Researcher: How does a binder grip exposed hydrophobic side chains on helices while also satisfying the charged and polar groups around them? That is the problem at this site on the R3H domain of the Caenorhabditis elegans transcriptional repressor NF-X1 homolog.

The target is: IDFVKSVEKILIDLVIQILSGEAYHDTFRAHLPAMSIEKRRFVHEYANFFNIASESVDSPPKRSIVLTAVR

The starting nanobody is: QWQLVESGGGLVQAGGSLRLSCTASGFTFSIVLMGWYRQTAGNEREWVAAIAPSGGTYYADSVKGRFTISRDNAKNTVYLQMNSLKPEDTAVYYCAAIGLGRGGGRIEPAYWGQGTPVTVSS

In silico complex, binder last:
């Protein structure tokens, strides 16, 4: 499904930035658009699988997620 | 318990090709980001390529256009097709399972194979 693939791509792009040794930074962030609680739950679980930190931010109906990958 | 076994390395002339294989056991292969790394004498291991569960592929700039990563989930195997090989590609190549950590950790491979040596002669 398109949502799952889009989340996977965002997570793996963060991983690749860490792995490639690019940039002067050891931390990379992605800010996701607002989404339902069930979708946010999925994002948290999938991020954890890649060892990427995830945090829900803002209030409903604008509640979204910030992803943080650390080298 | 968790094992990655590389094969396919060897000696090849510059401009030649090799195909590396890595067979995994002990984890659910189909949901894991898999990658290849390489290491030259006196240096840290460097990332070469990765392939996502969905099939998306990613490459280090030094190998783009020459190497192709692929996976066969039915056989728990990841491949690295290496074409147009150069002497600087000489290294021990390692298969890796990436991103099997717990939240809040660093992003690094959780499991490594034993490595398969590749030598590209001029």
């Amino acid at each position: 499904i398109d949502f799952v693939k889009s989340v996977e791509k965002i997570l793996i792009d963060l991983v690749i930035q860490i792995l490639s040794g690019e940039a002067y930074h050891d931390t990379f962030r992605a800010h996701l658009p607002a989404m339902s609680i069930e979708k946010r739950r999925f994002v948290h679980e999938y991020a954890n699988f890649f060892n990427i930190a995830s945090e829900s931010v803002d209030s409903p109906p604008k509640r979204s997620i910030v992803l943080t990958a650390v080298r | 318990q968790w094992q990655l076994v590389e094969s396919g390395g060897g000696l090849v002339q510059a401009g030649g090709s090799l195909r590396l294989s890595c067979t995994a056991s002990g984890f659910t292969f189909s949901i894991v980001l898999m990658g290849w790394y390489r290491q030259t004498a006196g240096n840290e291991r460097e990332w070469v390529a990765a392939i996502a569960p969905s099939g998306g592929t990613y490459y280090a700039d030094s190998v783009k256009g020459r190497f192709t990563i692929s996976r066969d989930n039915a056989k728990n195997t990841v491949y690295l097709q290496m074409n147009s090989l150069k002497p600087e590609d000489t290294a021990v190549y390692y298969c890796a399972a990436i991103g099997l950590g717990r939240g809040g950790g660093r992003i690094e491979p959780a499991y490594w194979g034993q490595g398969t040596p590749v030598t590209v002669s001029s």

Modeller: All structures and binding outcomes here are computed, not measured. Numbering is sequential along each chain, rather than by an antibody scheme.

Initially, binder residues L33, W47 and Y58 cover a helical patch that includes target I12, V15, I16 and L19. Binder I31 and L100 lie against target F49, while binder I107 sits among target V15, I18 and A69 and pairs its backbone with V70. Binder S54 hydrogen-bonds to target E8, and the backbones of binder R102 and R106 bond to target N51.

Researcher: I'm deciding whether to order R102K, in CDR3. Does it bind better or worse than the start?

Modeller: Neither; predicted binding is about the same, so the start remains the running best. Either residue bonds to target N51 through its backbone, which may explain why the side chain can change. Elsewhere, binder S54 loses its backbone bond to target E8.

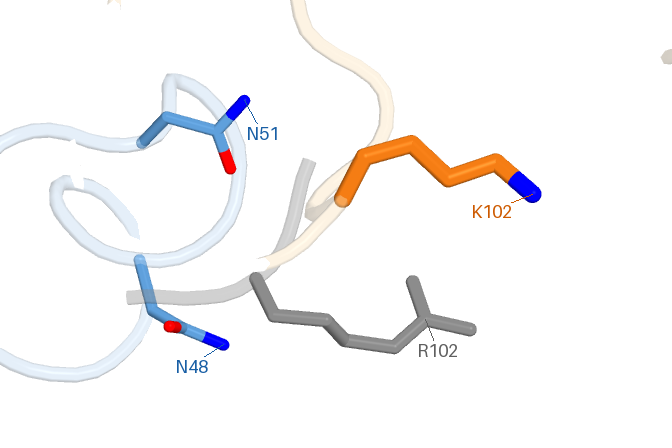
R102K is shown near target N48 and N51, with the old side chain gray, the new one orange and target residues blue. In every panel, a dashed line is a polar contact in that particular model; a bond that most other predictions lack is treated as absent in the text.

Researcher: Suppose I98V is introduced into CDR3. What happens to binding?

Modeller: It is predicted to improve, and this variant becomes the running best. Isoleucine only grazes target V15 and L19; valine, one carbon smaller, grazes those and F50. A smaller hydrophobic group may fit more comfortably, though such light contacts explain little.

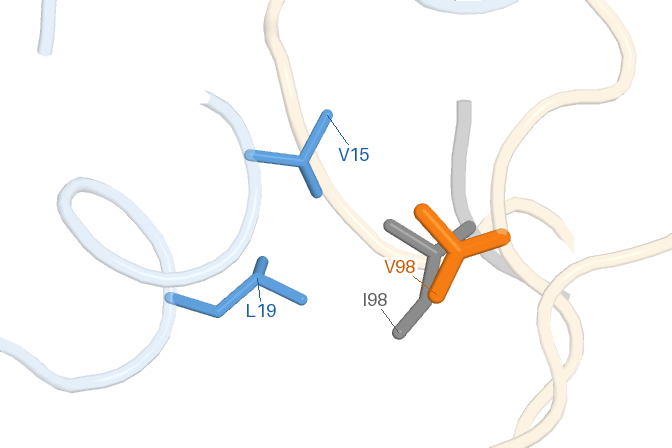
I98V is shown with target V15 and L19.

Researcher: With A52G in CDR2, does the binder still hold on as well?

Modeller: No, it is modelled to hold less well, so alanine stays. Both residues just brush target E8 and I12. Some packing appears elsewhere, but binder L33, Y58 and L100 lose theirs against target V15, I16 and F49, respectively. Removing the methyl group may let the loop settle differently.

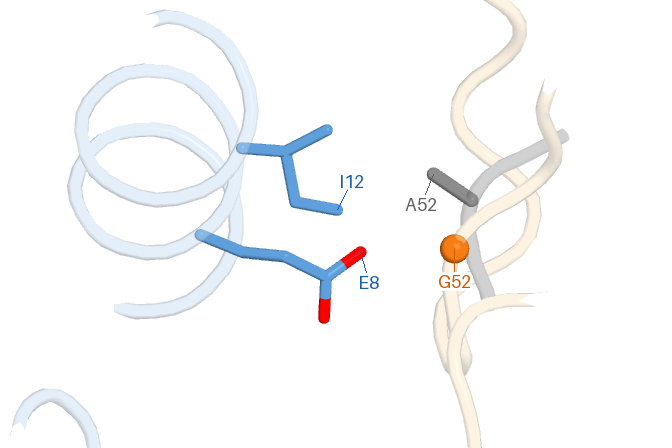
A52G appears beside target E8 and I12.

Researcher: Is G105T, in CDR3, better or worse than the running best?

Modeller: About the same in the prediction, and it is not kept. Threonine, like glycine, only skims target N51. Binder G104 gains a backbone bond to that residue while binder L100 loses its packing on target F49, possibly an even trade.

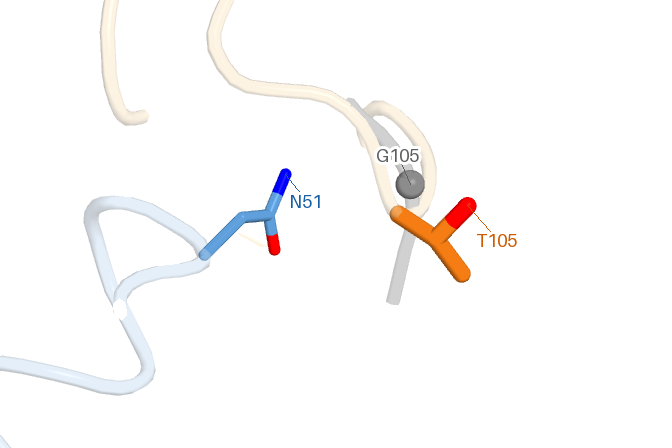
G105T is shown with target N51.

Researcher: What would G104Y, next door, do to binding?

Modeller: It is expected to weaken it greatly. Neither residue makes a lasting target contact. Despite new CDR3 contacts, binder L33 comes away from target I12 and F50, and binder W47 from target I16. Glycine permits backbone shapes that tyrosine disfavors, so the damage may spread from the loop's conformation.

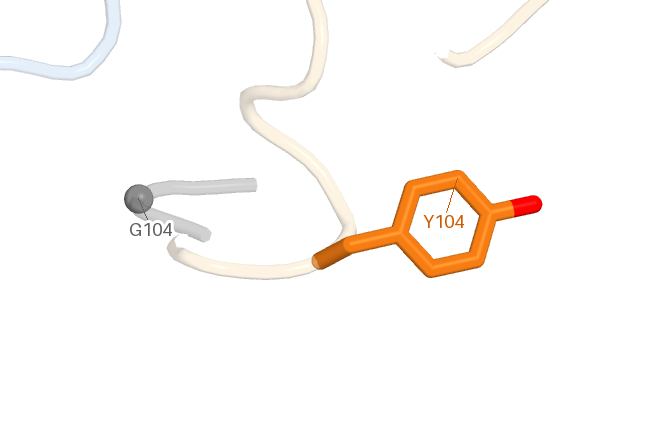
G104Y is shown with the old binder laid onto the new pose and no target residue close enough to draw.

Researcher: Does the CDR3 variant I107V hold the target as well as before?

Modeller: No, its predicted hold is weaker. Valine keeps the packing against target V15, I18 and A69 and makes a backbone bond to V70, but lacks the N51 contact that isoleucine has in the running best. The missing carbon probably leaves this hydrophobic niche less well filled.

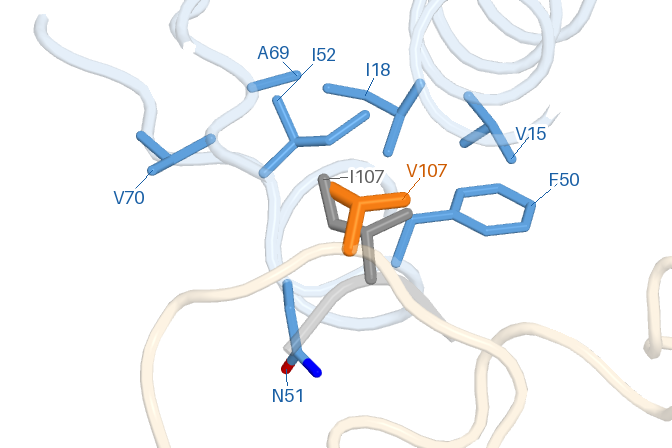
I107V is shown among target V15, I18, N51, A69 and V70.

Researcher: Would V98Y bind better or worse than the running best?

Modeller: Worse; computed binding drops, and valine stays. Tyrosine presses against target V15 and L19, which valine only grazes, but binder L33 loses its packing on V15. The ring may crowd its neighbours, so more contact at one position need not improve the whole interface.

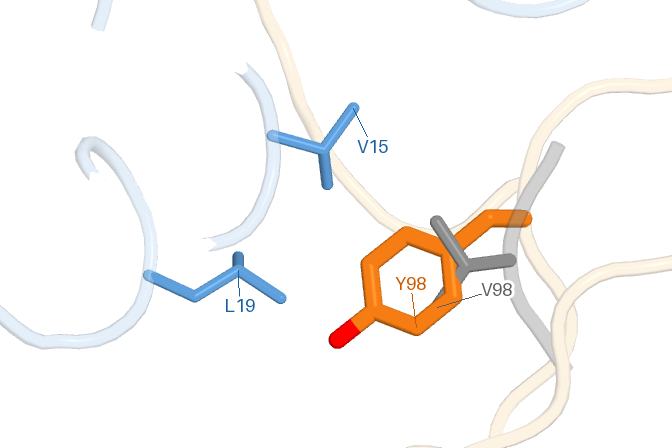
V98Y appears with target V15 and L19.

Researcher: Suppose CDR1 carries I31E. What happens?

Modeller: Predicted binding weakens sharply. Glutamate still lies against target F49, but puts a charge where isoleucine offers hydrocarbon, probably a poor match for an aromatic ring. Although other contacts form, binder L33 loses target I12 and F50, and binder S54 loses its backbone bond to target E8.

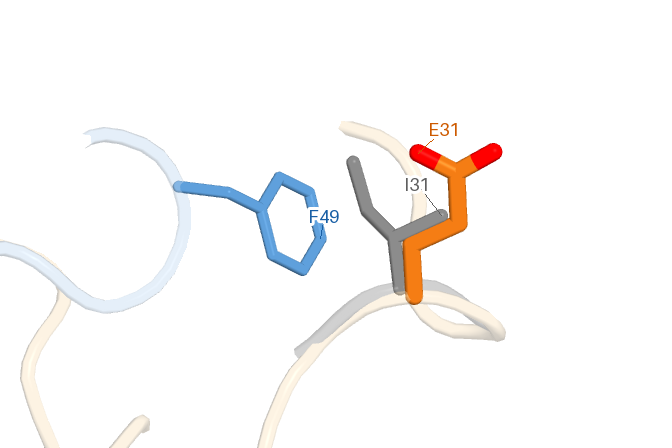
I31E is shown beside target F49, with the old binder laid onto the new pose.

Researcher: Does I107H keep the same hold?

Modeller: No, the modelled hold is far weaker. Histidine rests on target I18 and L19, giving up isoleucine's contacts with V15, N51 and A69. The pose shifts, and binder L33 and L100 lose target I12 and F49, respectively. A flat, polar ring seems ill suited to this niche.

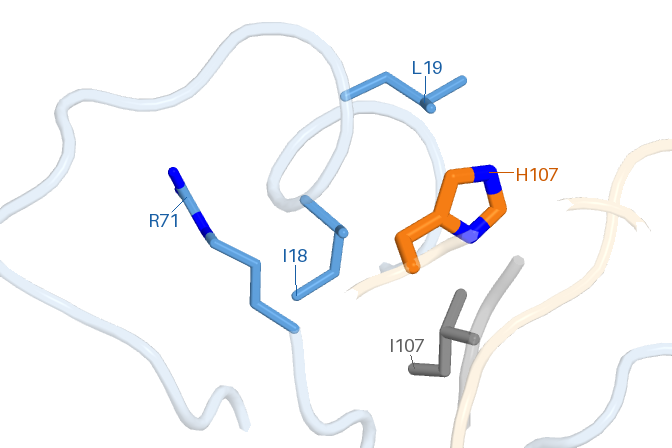
I107H is shown with target I18, L19 and R71, with the old binder laid onto the new pose.

Researcher: I'm considering A52G+Y58I, both in CDR2. Better or worse?

Modeller: Better; predicted binding improves, and both join I98V in the running best. Position 52 still only brushes target E8 and I12. At 58, tyrosine lies against target I12 and I16 and hydrogen-bonds to D13, whereas isoleucine packs against K9, I12 and D13. The backbones of binder G55 and G56 now bond to target E8, and binder S54 bonds to target Y46, though some contacts elsewhere go.

Smaller side chains may let the loop present its backbone to the carboxylate. A52G alone fares worse and Y58I never appears alone, so the credit belongs to the pair.

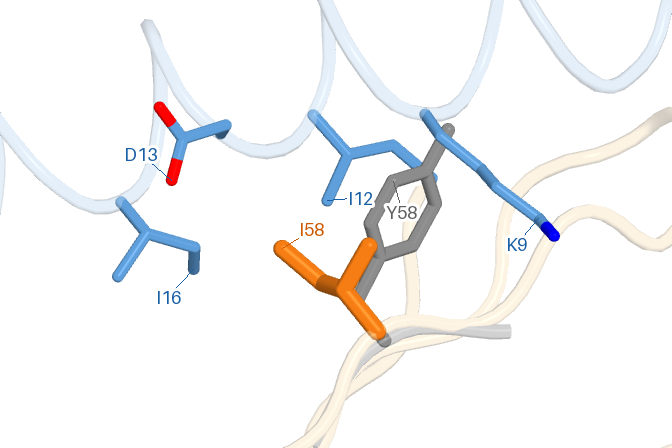
Y58I is shown with target K9, I12, D13 and I16, with the old binder laid onto the new pose.

Researcher: What if G101R is introduced into CDR3?

Modeller: Binding is expected to fall steeply. Glycine makes a backbone-to-backbone hydrogen bond with target F49; arginine's backbone bonds to N51 instead. Packing rearranges, with binder I31 losing target F49, and binder S54 loses a bond to target E8. The original turn may depend on glycine's flexibility.

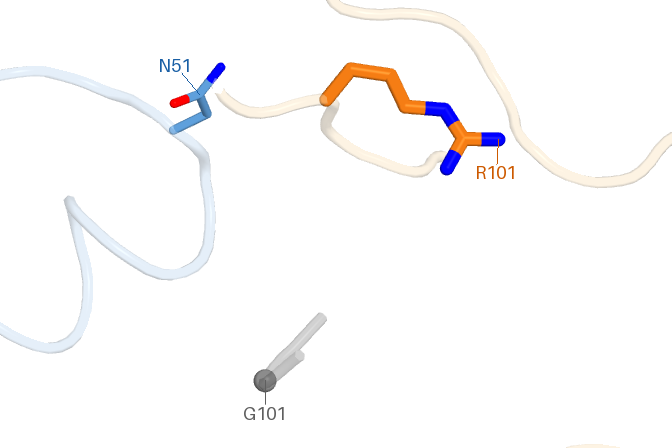
G101R is shown near target N51, with the old binder laid onto the new pose.

Researcher: Does F29V, in CDR1, hold on as well as before?

Modeller: Yes, and it is predicted to hold better, making it the running best. Neither side chain touches the target consistently. Binder P53 gains packing on target F50, while binder I31 eases off target F49. An indirect adjustment of the loops is plausible, but the contacts don't establish the cause.

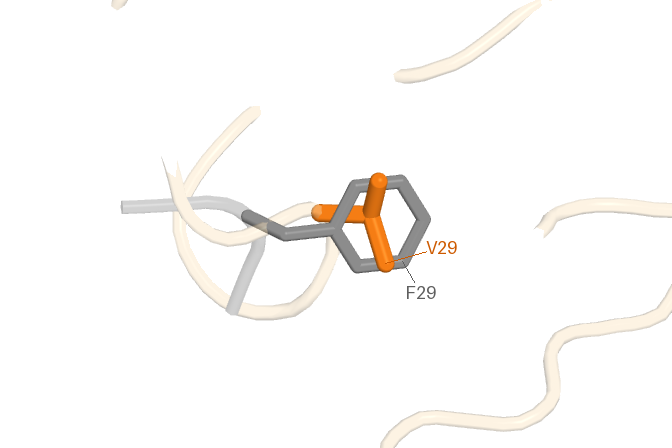
F29V is shown with no target residue near enough to draw.

Researcher: Is I107L better or worse than that running best?

Modeller: Far worse in predicted binding. Isoleucine now nestles against target V15, I18, I52 and A69 and pairs its backbone with V70. Leucine retains only V15. The two are isomers, so the position of the branch appears to matter beyond size or hydrophobicity.

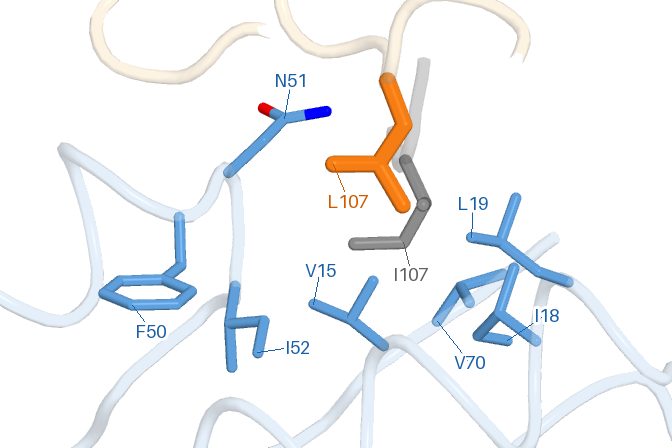
I107L appears among target V15, I18, I52 and V70.

Researcher: Suppose the adjacent residue changes, with R106G. What follows?

Modeller: A large predicted loss of binding. Arginine lies along target V70 and R71 and hydrogen-bonds to R71's backbone. Glycine manages only glancing contacts with target V15, L19 and N51, and several CDR2 contacts disappear too. The long side chain and its polar tip may hold this stretch of CDR3 in place.

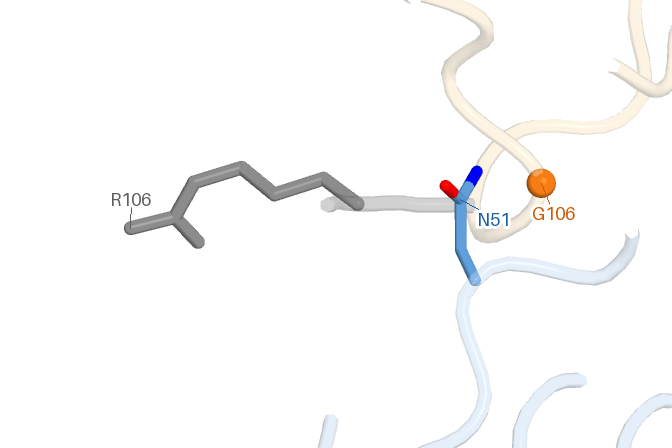
R106G is shown near target N51, with the old binder laid onto the new pose.

Researcher: Does I31Y still hold the target as well?

Modeller: Yes, about as well by prediction, so the running best is unchanged. Isoleucine by now only brushes target F49, as does tyrosine, and gains elsewhere come with losses in CDR2. This peripheral position seems to tolerate an uncharged ring.

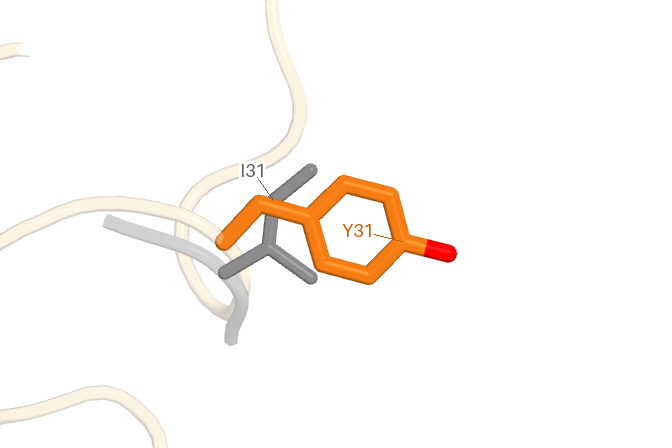
I31Y is shown with no target residue close enough to draw.

Researcher: Would ordering T57W, in CDR2, get me a better or worse binder?

Modeller: Neither; computed binding is similar, and threonine stays. Both residues merely graze target K9, and other contacts are unchanged. The large ring apparently finds no extra surface to cover.

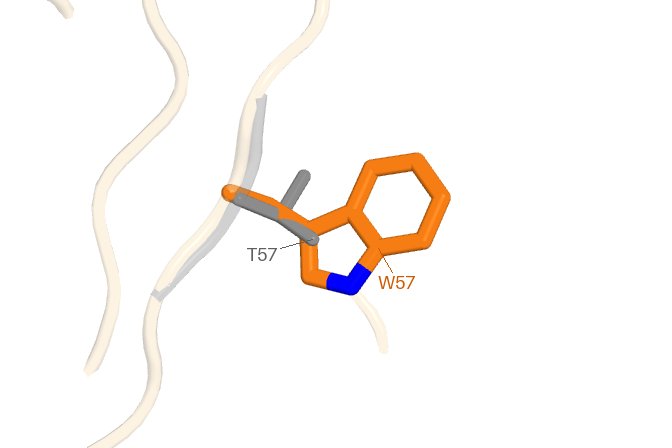
T57W appears with no target residue within drawing range.

Researcher: What happens with the substitution I107M?

Modeller: Predicted binding becomes much weaker. Methionine keeps target V15 and I18 but loses I52, A69 and the backbone bond to V70. Isoleucine and valine both branch next to the backbone, which favors an extended shape. That could explain why valine makes the V70 bond and suffers less than histidine, leucine or methionine.

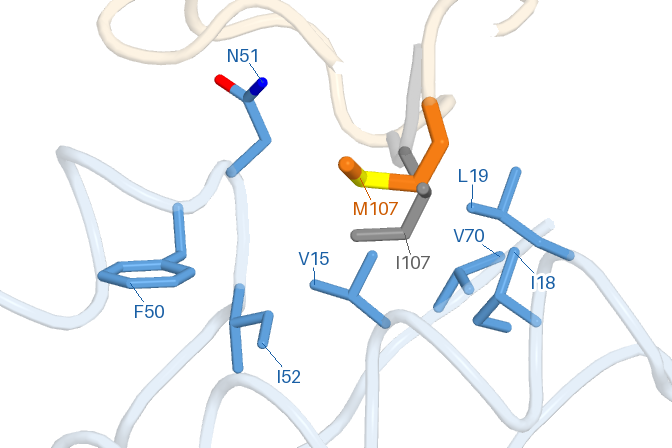
I107M is shown among target V15, I18, I52 and V70.

Researcher: Which design is best overall?

Modeller: The one carrying F29V+A52G+Y58I+I98V. It is predicted to bind far better than the start, with a confidently modelled interface.

Its sequence is: QWQLVESGGGLVQAGGSLRLSCTASGFTVSIVLMGWYRQTAGNEREWVAAIGPSGGTIYADSVKGRFTISRDNAKNTVYLQMNSLKPEDTAVYYCAAVGLGRGGGRIEPAYWGQGTPVTVSS

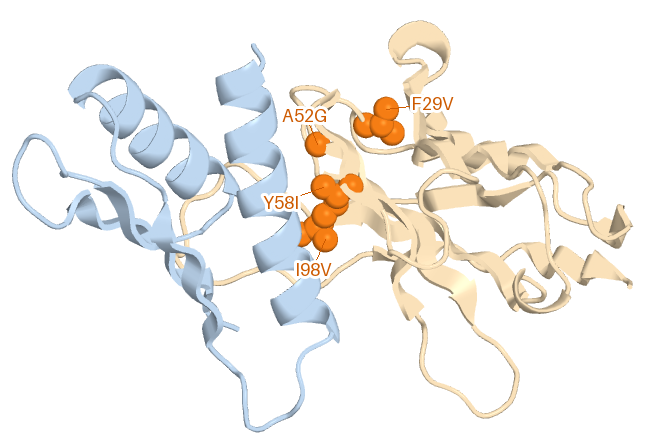
The whole final complex is shown with the target pale blue, the binder pale orange and side chains that differ from the start as orange spheres.

Researcher: What does this target want from a binder?

Modeller: The predictions favor closely fitted hydrophobic side chains surrounded by hydrogen bonds, many from the backbone. On the binder, isoleucine at 107 fits among target V15, I18, I52 and A69, and arginine at 106 secures the neighbouring V70 and R71. Binder L33, W47 and a compact V98 cover target I12, V15 and I16, while binder P53 and L100 cover the aromatic F49 and F50.

For the polar groups, they favor binder G52 and I58 together, with S54, G55 and G56 bonding to target E8. In CDR3, the backbone of G101 bonds to target F49, and those of G103 and G104 to target N51. Valine is preferred to phenylalanine at binder position 29, apparently indirectly.

They disfavor, on the binder, bulky replacements for G101 or G104, tyrosine at 98, glutamate at 31, A52G alone, removal of the R106 side chain and every tested replacement for I107, even its closest chemical relatives.